Designing a minibinder against a streptococcal HIT family protein

This site on a HIT family protein from Streptococcus poses a mixed chemical problem. A binder has to cover aromatic and aliphatic side chains while accommodating a histidine, an aspartate and exposed backbone, polar groups that are costly to take out of water without a new partner.

Target sequence: MKNCIFCKEITDSHILYQTPHFKLVFDIDPIQTGHLLLISNVHYGSITELPISALHDLIETQAYLVQLLETQLPIDGVTVASNDNYLMDDKTHFHIHLIPRRKEDGFWDTINIEQLSFSLEPFLEKLKR

Starting binder, 63 residues: RLTEEQREFLELMLEGVNRYLEDMQEERREAKASGGSEAEIRRIERQIAQWQAMRSYFEERLQ

The predicted pose of the binder on its target:
Amino acid sequence: MKNCIFCKEITDSHILYQTPHFKLVFDIDPIQTGHLLLISNVHYGSITELPISALHDLIETQAYLVQLLETQLPIDGVTVASNDNYLMDDKTHFHIHLIPRRKEDGFWDTINIEQLSFSLEPFLEKLKR
Amino acid sequence: RLTEEQREFLELMLEGVNRYLEDMQEERREAKASGGSEAEIRRIERQIAQWQAMRSYFEERLQ
């Protein structure tokens, strides 16, 4: 897309690893050493847009990368996160973050969000409880 | 003590970091040559410093 940096600005030499549907790069502004992005090859705005083959590729690749990071680095684990839909930066497209972590490194302790008031009942009814 | 697999992984990561640094250093040269803004040059230099620290981490692990 015209204004998407992931469509236009990923330099081939920065790609660490590729799959049929994804490319792996370092996050240019890492939270922690080894912070990686797994970026979809196609410009998707939400995980709900991925075809089933890309969804399978995503999960398998994520599991593989988590295992590599956890076995090869002196870390306690990996946080995997993605911002979906309107939460995603509008100059990017679908990607997941893989963030190497240690227990009690403060990652979750700094989160403070303004609460929204709404009912969960409509959602729960759709789950067919 | 590093295993062979750990060494190979760390070397891959270090090679990737070096490729990013090479491109960032070229970007800095181009910005200075074209009269780029002070803010733009400071941004690039902050990135270079951050990535140099990451390079040092991987180099230390590989010692």

All structures and binding effects here came from computation rather than measurement.

The binder began with two helices against the site. On the first, Phe9 lay against target Leu68, Gln72 and Leu73, while Met13, Val17 and Tyr20 gathered around target Phe26. The second followed the target loop containing Ile28, Pro30 and Thr33. Each trial mutated the running best, initially this design.

Trial 1 changed methionine 13 and tyrosine 20 to tryptophan, and was predicted to be severely damaging. Both had touched target Phe26, and Tyr20 had also hydrogen-bonded to its backbone. The variant could not be placed reliably. The larger rings may have crowded the interface, but neither mutation could be blamed separately.

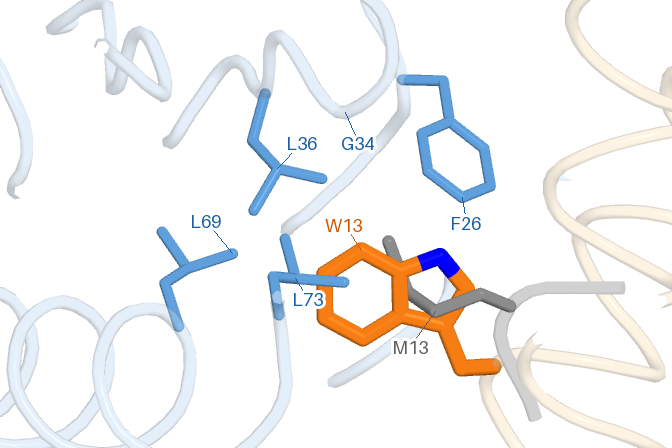
Methionine 13 to tryptophan near target Phe26, Leu36 and Leu69, with the old side chain gray, the new one orange and target residues blue. Only one of the repeated predictions is pictured each time, with dashes for its possible hydrogen bonds; the text counts only contacts that most of the models share.

Trial 2 combined glutamine 47 to isoleucine, glutamine 50 to valine and tryptophan 51 to isoleucine on the second helix. The modelled interface deteriorated sharply, leaving no dependable binding geometry. Gln50 and Trp51 had hydrogen-bonded to the target backbone at Pro30 and Ile28, respectively. The new side chains could not do that, and their branching may also have weakened the helix.

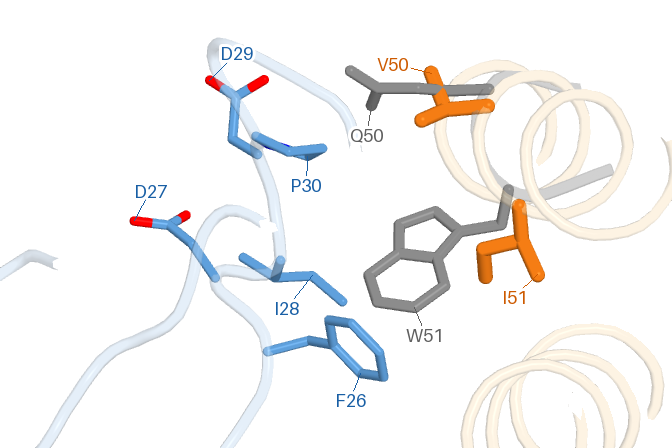
Glutamine 50 to valine and tryptophan 51 to isoleucine, overlaid on the earlier pose beside target Phe26 through Pro30.

In trial 3, methionine 13 to tyrosine greatly decreased predicted affinity. Methionine had rested on target Phe26, whereas the variant had no convincing placement. A flexible chain probably fitted this space better than a rigid ring with a polar tip.

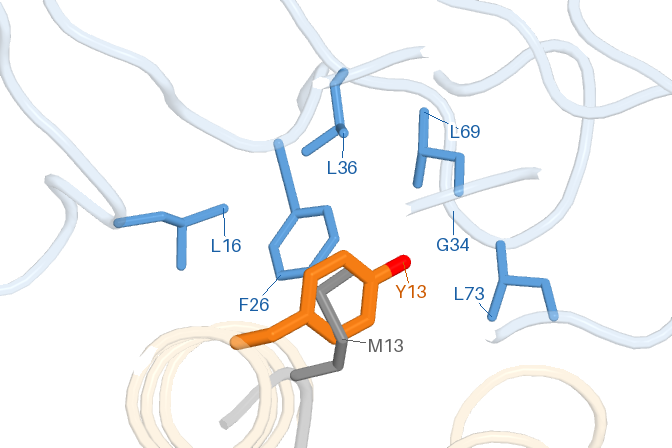
Methionine 13 to tyrosine among target Leu16, Phe26, Leu36 and Leu69.

Trial 4, arginine 19 to asparagine on the first helix, was predicted to be advantageous and became the running best. Both residues touched target Ser13 and hydrogen-bonded to its backbone, while binder Met54 lost contact with target Thr33. These contacts did not explain the gain.

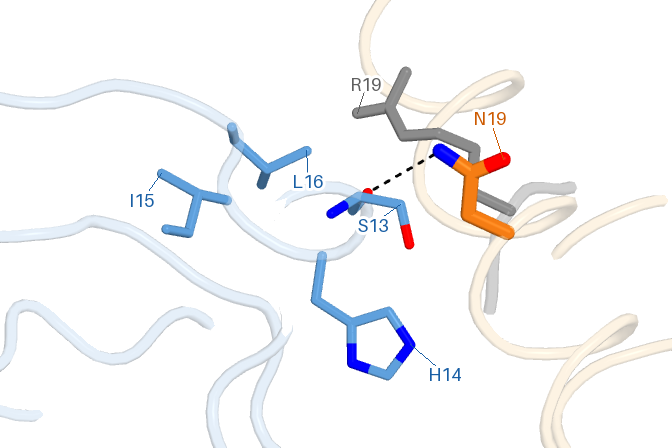
Arginine 19 to asparagine beside target Ser13 and His14.

With tryptophan 51 to phenylalanine in trial 5, the modelled interface improved, and the mutation was kept. The smaller ring gave up the backbone hydrogen bond to target Ile28 but still lay against target Phe26 and Ile28, and now Pro30. Binder Gln47 gained a hydrogen bond to target Asp29, and binder Met54 regained target Thr33. A closer fit along the loop plausibly outweighed the lost bond.

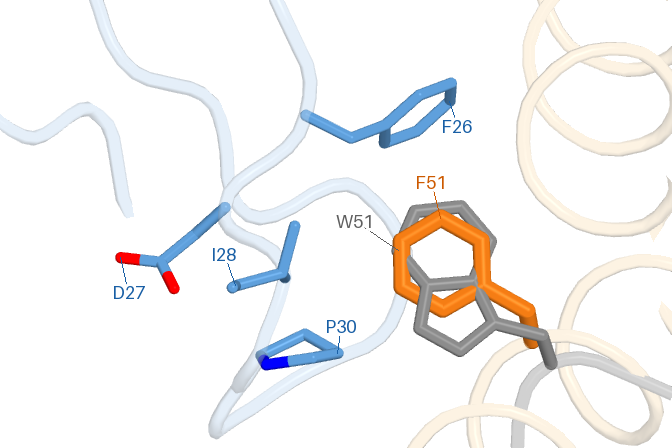
Tryptophan 51 to phenylalanine beside target Phe26, Ile28 and Pro30.

Trial 6, arginine 61 to leucine, was predicted to be tolerated without benefit, so the running best stood. Near the end of the second helix, arginine had by then only grazed target Gln72, Leu73 and Pro74. Leucine settled against that proline, and binder Phe58 reached target Phe26, but the extra packing apparently counted for little.

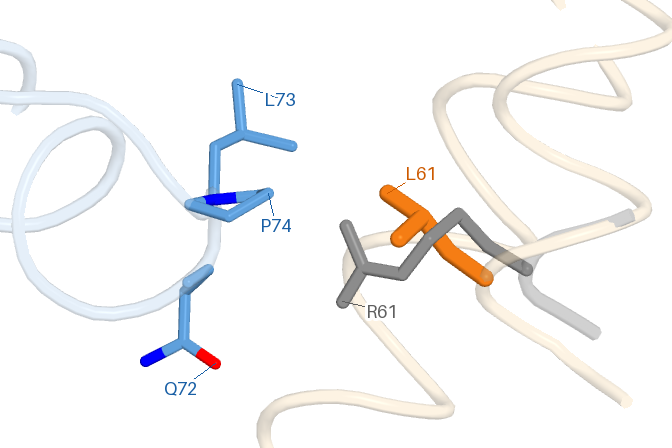
Arginine 61 to leucine near target Gln72, Leu73 and Pro74.

Phenylalanine 9 to isoleucine, in trial 7, was expected to hurt badly. The ring had spanned target Leu68, Gln72 and Leu73, whereas isoleucine reached only Leu68. Binder Tyr57 picked up target Pro74, but binder Gln47 lost its bond to target Asp29. Being hydrophobic seemed insufficient without the ring's reach.

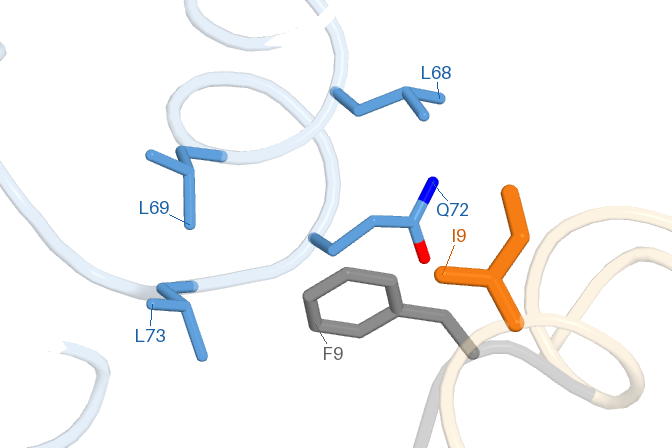
Phenylalanine 9 to isoleucine among target Leu68, Leu69, Gln72 and Leu73.

Trial 8 paired methionine 13 to glutamine with tyrosine 57 to tryptophan, and predicted affinity fell steeply. The original residues had touched target Phe26 and Thr33, respectively, and no trustworthy arrangement replaced those contacts. Burying a polar amide by Phe26 may have been costly, although the bulkier ring could also have contributed.

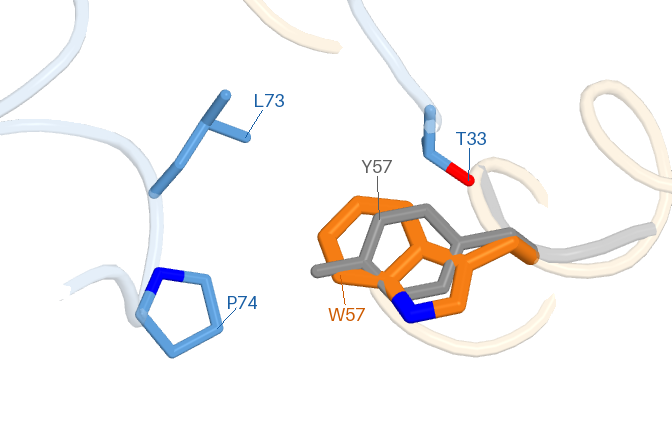
Tyrosine 57 to tryptophan, overlaid on the earlier pose near target Thr33, Leu73 and Pro74.

Trial 9, glutamine 47 to tyrosine, was predicted to be harmful. Tyrosine kept contact with target Ile28 but lay against target Asp29 where glutamine had hydrogen-bonded to it. Losing that bond may have mattered, even though binder Gln50 formed one to the same aspartate.

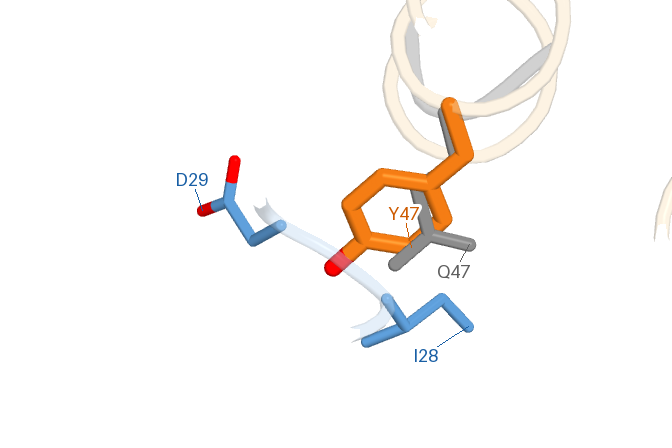
Glutamine 47 to tyrosine beside target Ile28 and Asp29.

Trial 10 introduced aspartate 23 to histidine, phenylalanine 58 to histidine and arginine 61 to tryptophan. The modelled interface deteriorated greatly, and the binder's position became uncertain. Asp23 had hydrogen-bonded to target His14, Phe58 had covered target Thr33, and Arg61 had been peripheral. Added polarity at 58 or added bulk elsewhere could have been responsible.

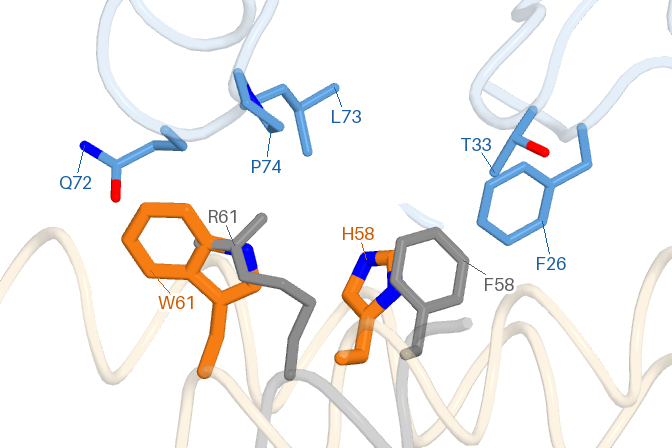
Arginine 61 to tryptophan and phenylalanine 58 to histidine near target Phe26, Thr33 and Pro74.

In trial 11, phenylalanine 9 to tyrosine, methionine 54 to asparagine and arginine 61 to valine were together predicted to be very damaging. No reliable complex emerged. Phe9 had covered target Leu68 and Leu73, and Met54 had bridged target Phe26 and Thr33, so placing polar groups at both packing positions was a plausible cause.

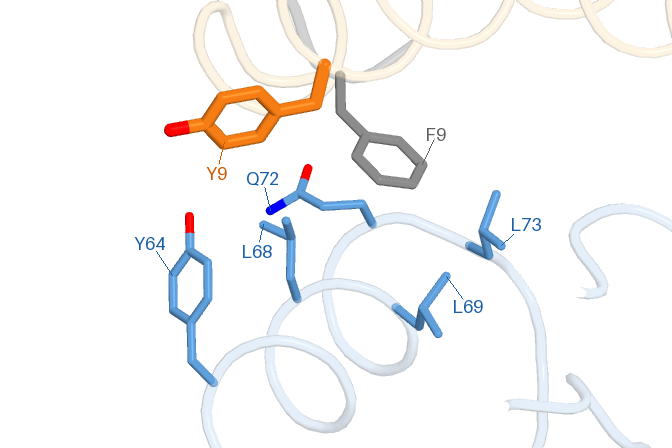
Phenylalanine 9 to tyrosine, overlaid on the earlier pose near target Leu68, Gln72 and Leu73.

Trial 12 changed phenylalanine 58 to threonine, and predicted affinity decreased sharply. The ring had rested on target Thr33, but threonine made no lasting contact. Binder Tyr57 shifted from target Thr33 to Leu73 and Pro74, while binder Phe9 lost target Leu73 and binder Phe51 lost target Ile28. Such scattered changes suggested that Phe58 supported the packing of both helices.

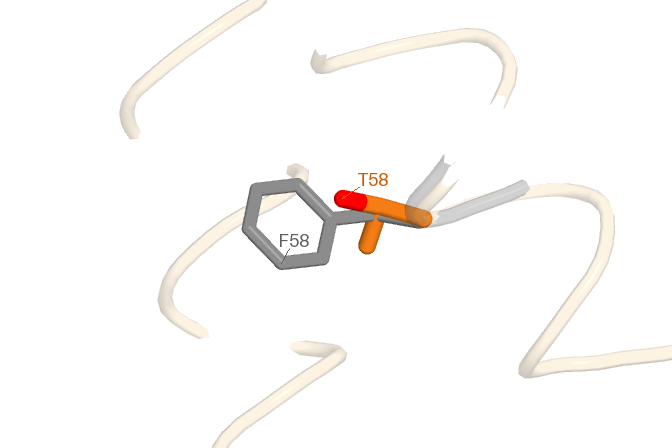
Phenylalanine 58 to threonine, with the old binder overlaid on the new pose and no target residue near enough to draw.

Trial 13 combined aspartate 23 to serine with glutamine 50 to lysine. The pair was predicted to be helpful and entered the running best. Ser23 preserved the hydrogen bond to target His14. Lys50 kept the packing and backbone bond at target Pro30 and added a salt bridge to target Asp29, which lost its bond to binder Gln47. Binder Met13 also reached target Leu16. Charge pairing was a likely contributor, though neither mutation was tested alone.

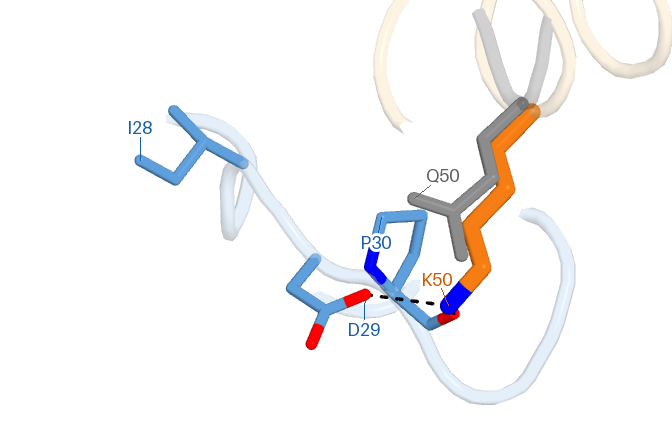
Glutamine 50 to lysine beside target Ile28, Asp29 and Pro30.

Phenylalanine 9 to tyrosine, by itself in trial 14, was expected to hurt severely. Phe9 had been nestled among target Leu68, Leu69, Gln72 and Leu73, and the variant found no credible fit. The added hydroxyl presumably lacked either room or a hydrogen-bonding partner.

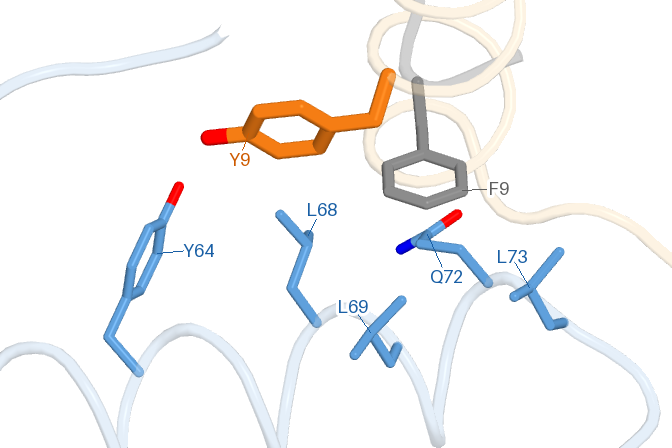
Phenylalanine 9 to tyrosine, superimposed on the earlier pose among target Tyr64, Leu68, Leu69 and Leu73.

Trial 15 made serine 37 to proline, tyrosine 57 to valine and glutamate 60 to arginine, and the modelled interface deteriorated. Neither loop position 37 nor helical position 60 held a steady target contact before or after, and Val57 still touched target Thr33. However, binder Met13 lost target Leu16 and binder Lys50 lost its backbone bond to target Pro30, suggesting an indirect shift in fit.

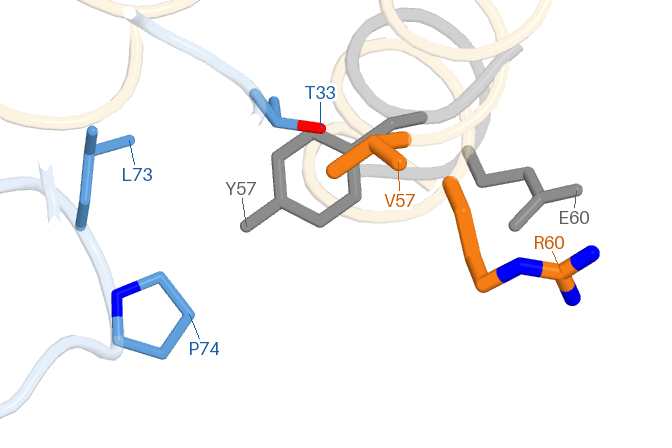
Tyrosine 57 to valine and glutamate 60 to arginine near target Thr33, Leu73 and Pro74.

Trial 16 combined tyrosine 20 to methionine, methionine 24 to leucine and glutamine 47 to tyrosine. Predicted affinity increased, and all three were kept. Met20 retained target His14 and Ile28 but gave up the packing and backbone bond at target Phe26. Leu24 stayed on target Ile28, Tyr47 covered target Ile28 and Asp29, and binder Arg46 gained a salt bridge to that aspartate. Unlike in trial 9, Gln47 had no hydrogen bond left to lose, which may have made tyrosine acceptable. Alternatively, the other mutations may have outweighed its cost.

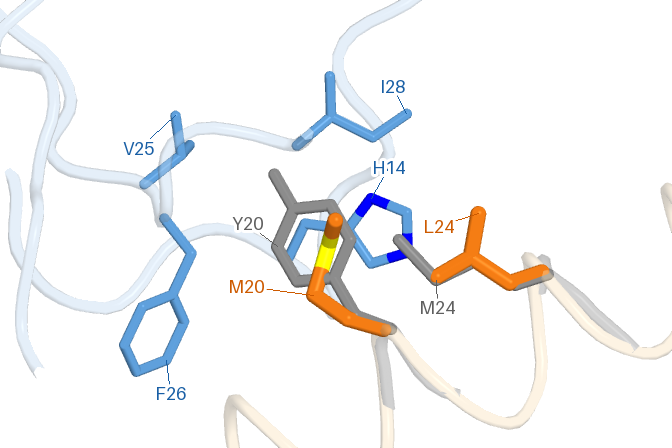
Tyrosine 20 to methionine and methionine 24 to leucine beside target His14, Phe26 and Ile28.

This design was the best overall, with a confidently modelled interface and a large predicted improvement over the start. It carried the new residues Asn19, Met20, Ser23, Leu24, Tyr47, Lys50 and Phe51.

Final binder: RLTEEQREFLELMLEGVNNMLESLQEERREAKASGGSEAEIRRIERYIAKFQAMRSYFEERLQ

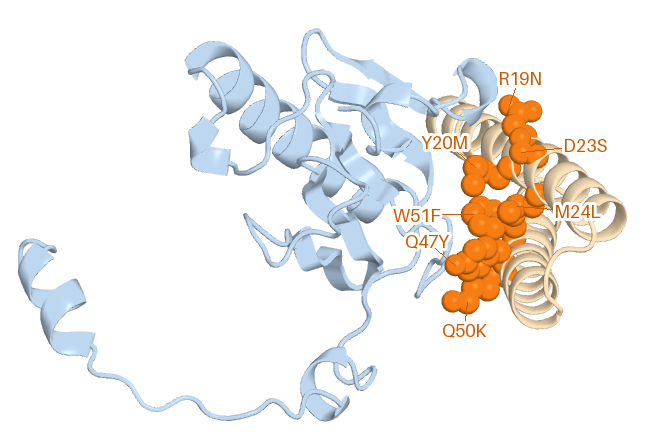
The final complex, with the target pale blue, the binder pale orange and side chains that differ from the start as orange spheres.

For this target, the predictions favor a closely fitted hydrophobic center: binder Phe9 against target Leu68 and Leu73, binder Met13, Val17, Phe51 and Met54 around target Phe26, and binder Phe58 by target Thr33. They prefer phenylalanine to tryptophan at binder position 51, and argue against isoleucine or tyrosine at 9, tyrosine at 13 and threonine at 58.

Around that center, they favor compact hydrogen-bonding residues at binder positions 19 and 23, facing target Ser13 and His14, nonpolar chains at 20 and 24 over target Ile28, and positive charges at 46 and 50 beside target Asp29, although most of this evidence came from combined mutations. Binder position 61 accepts arginine or leucine, while tyrosine at 47 is supported only in the company of the later mutations.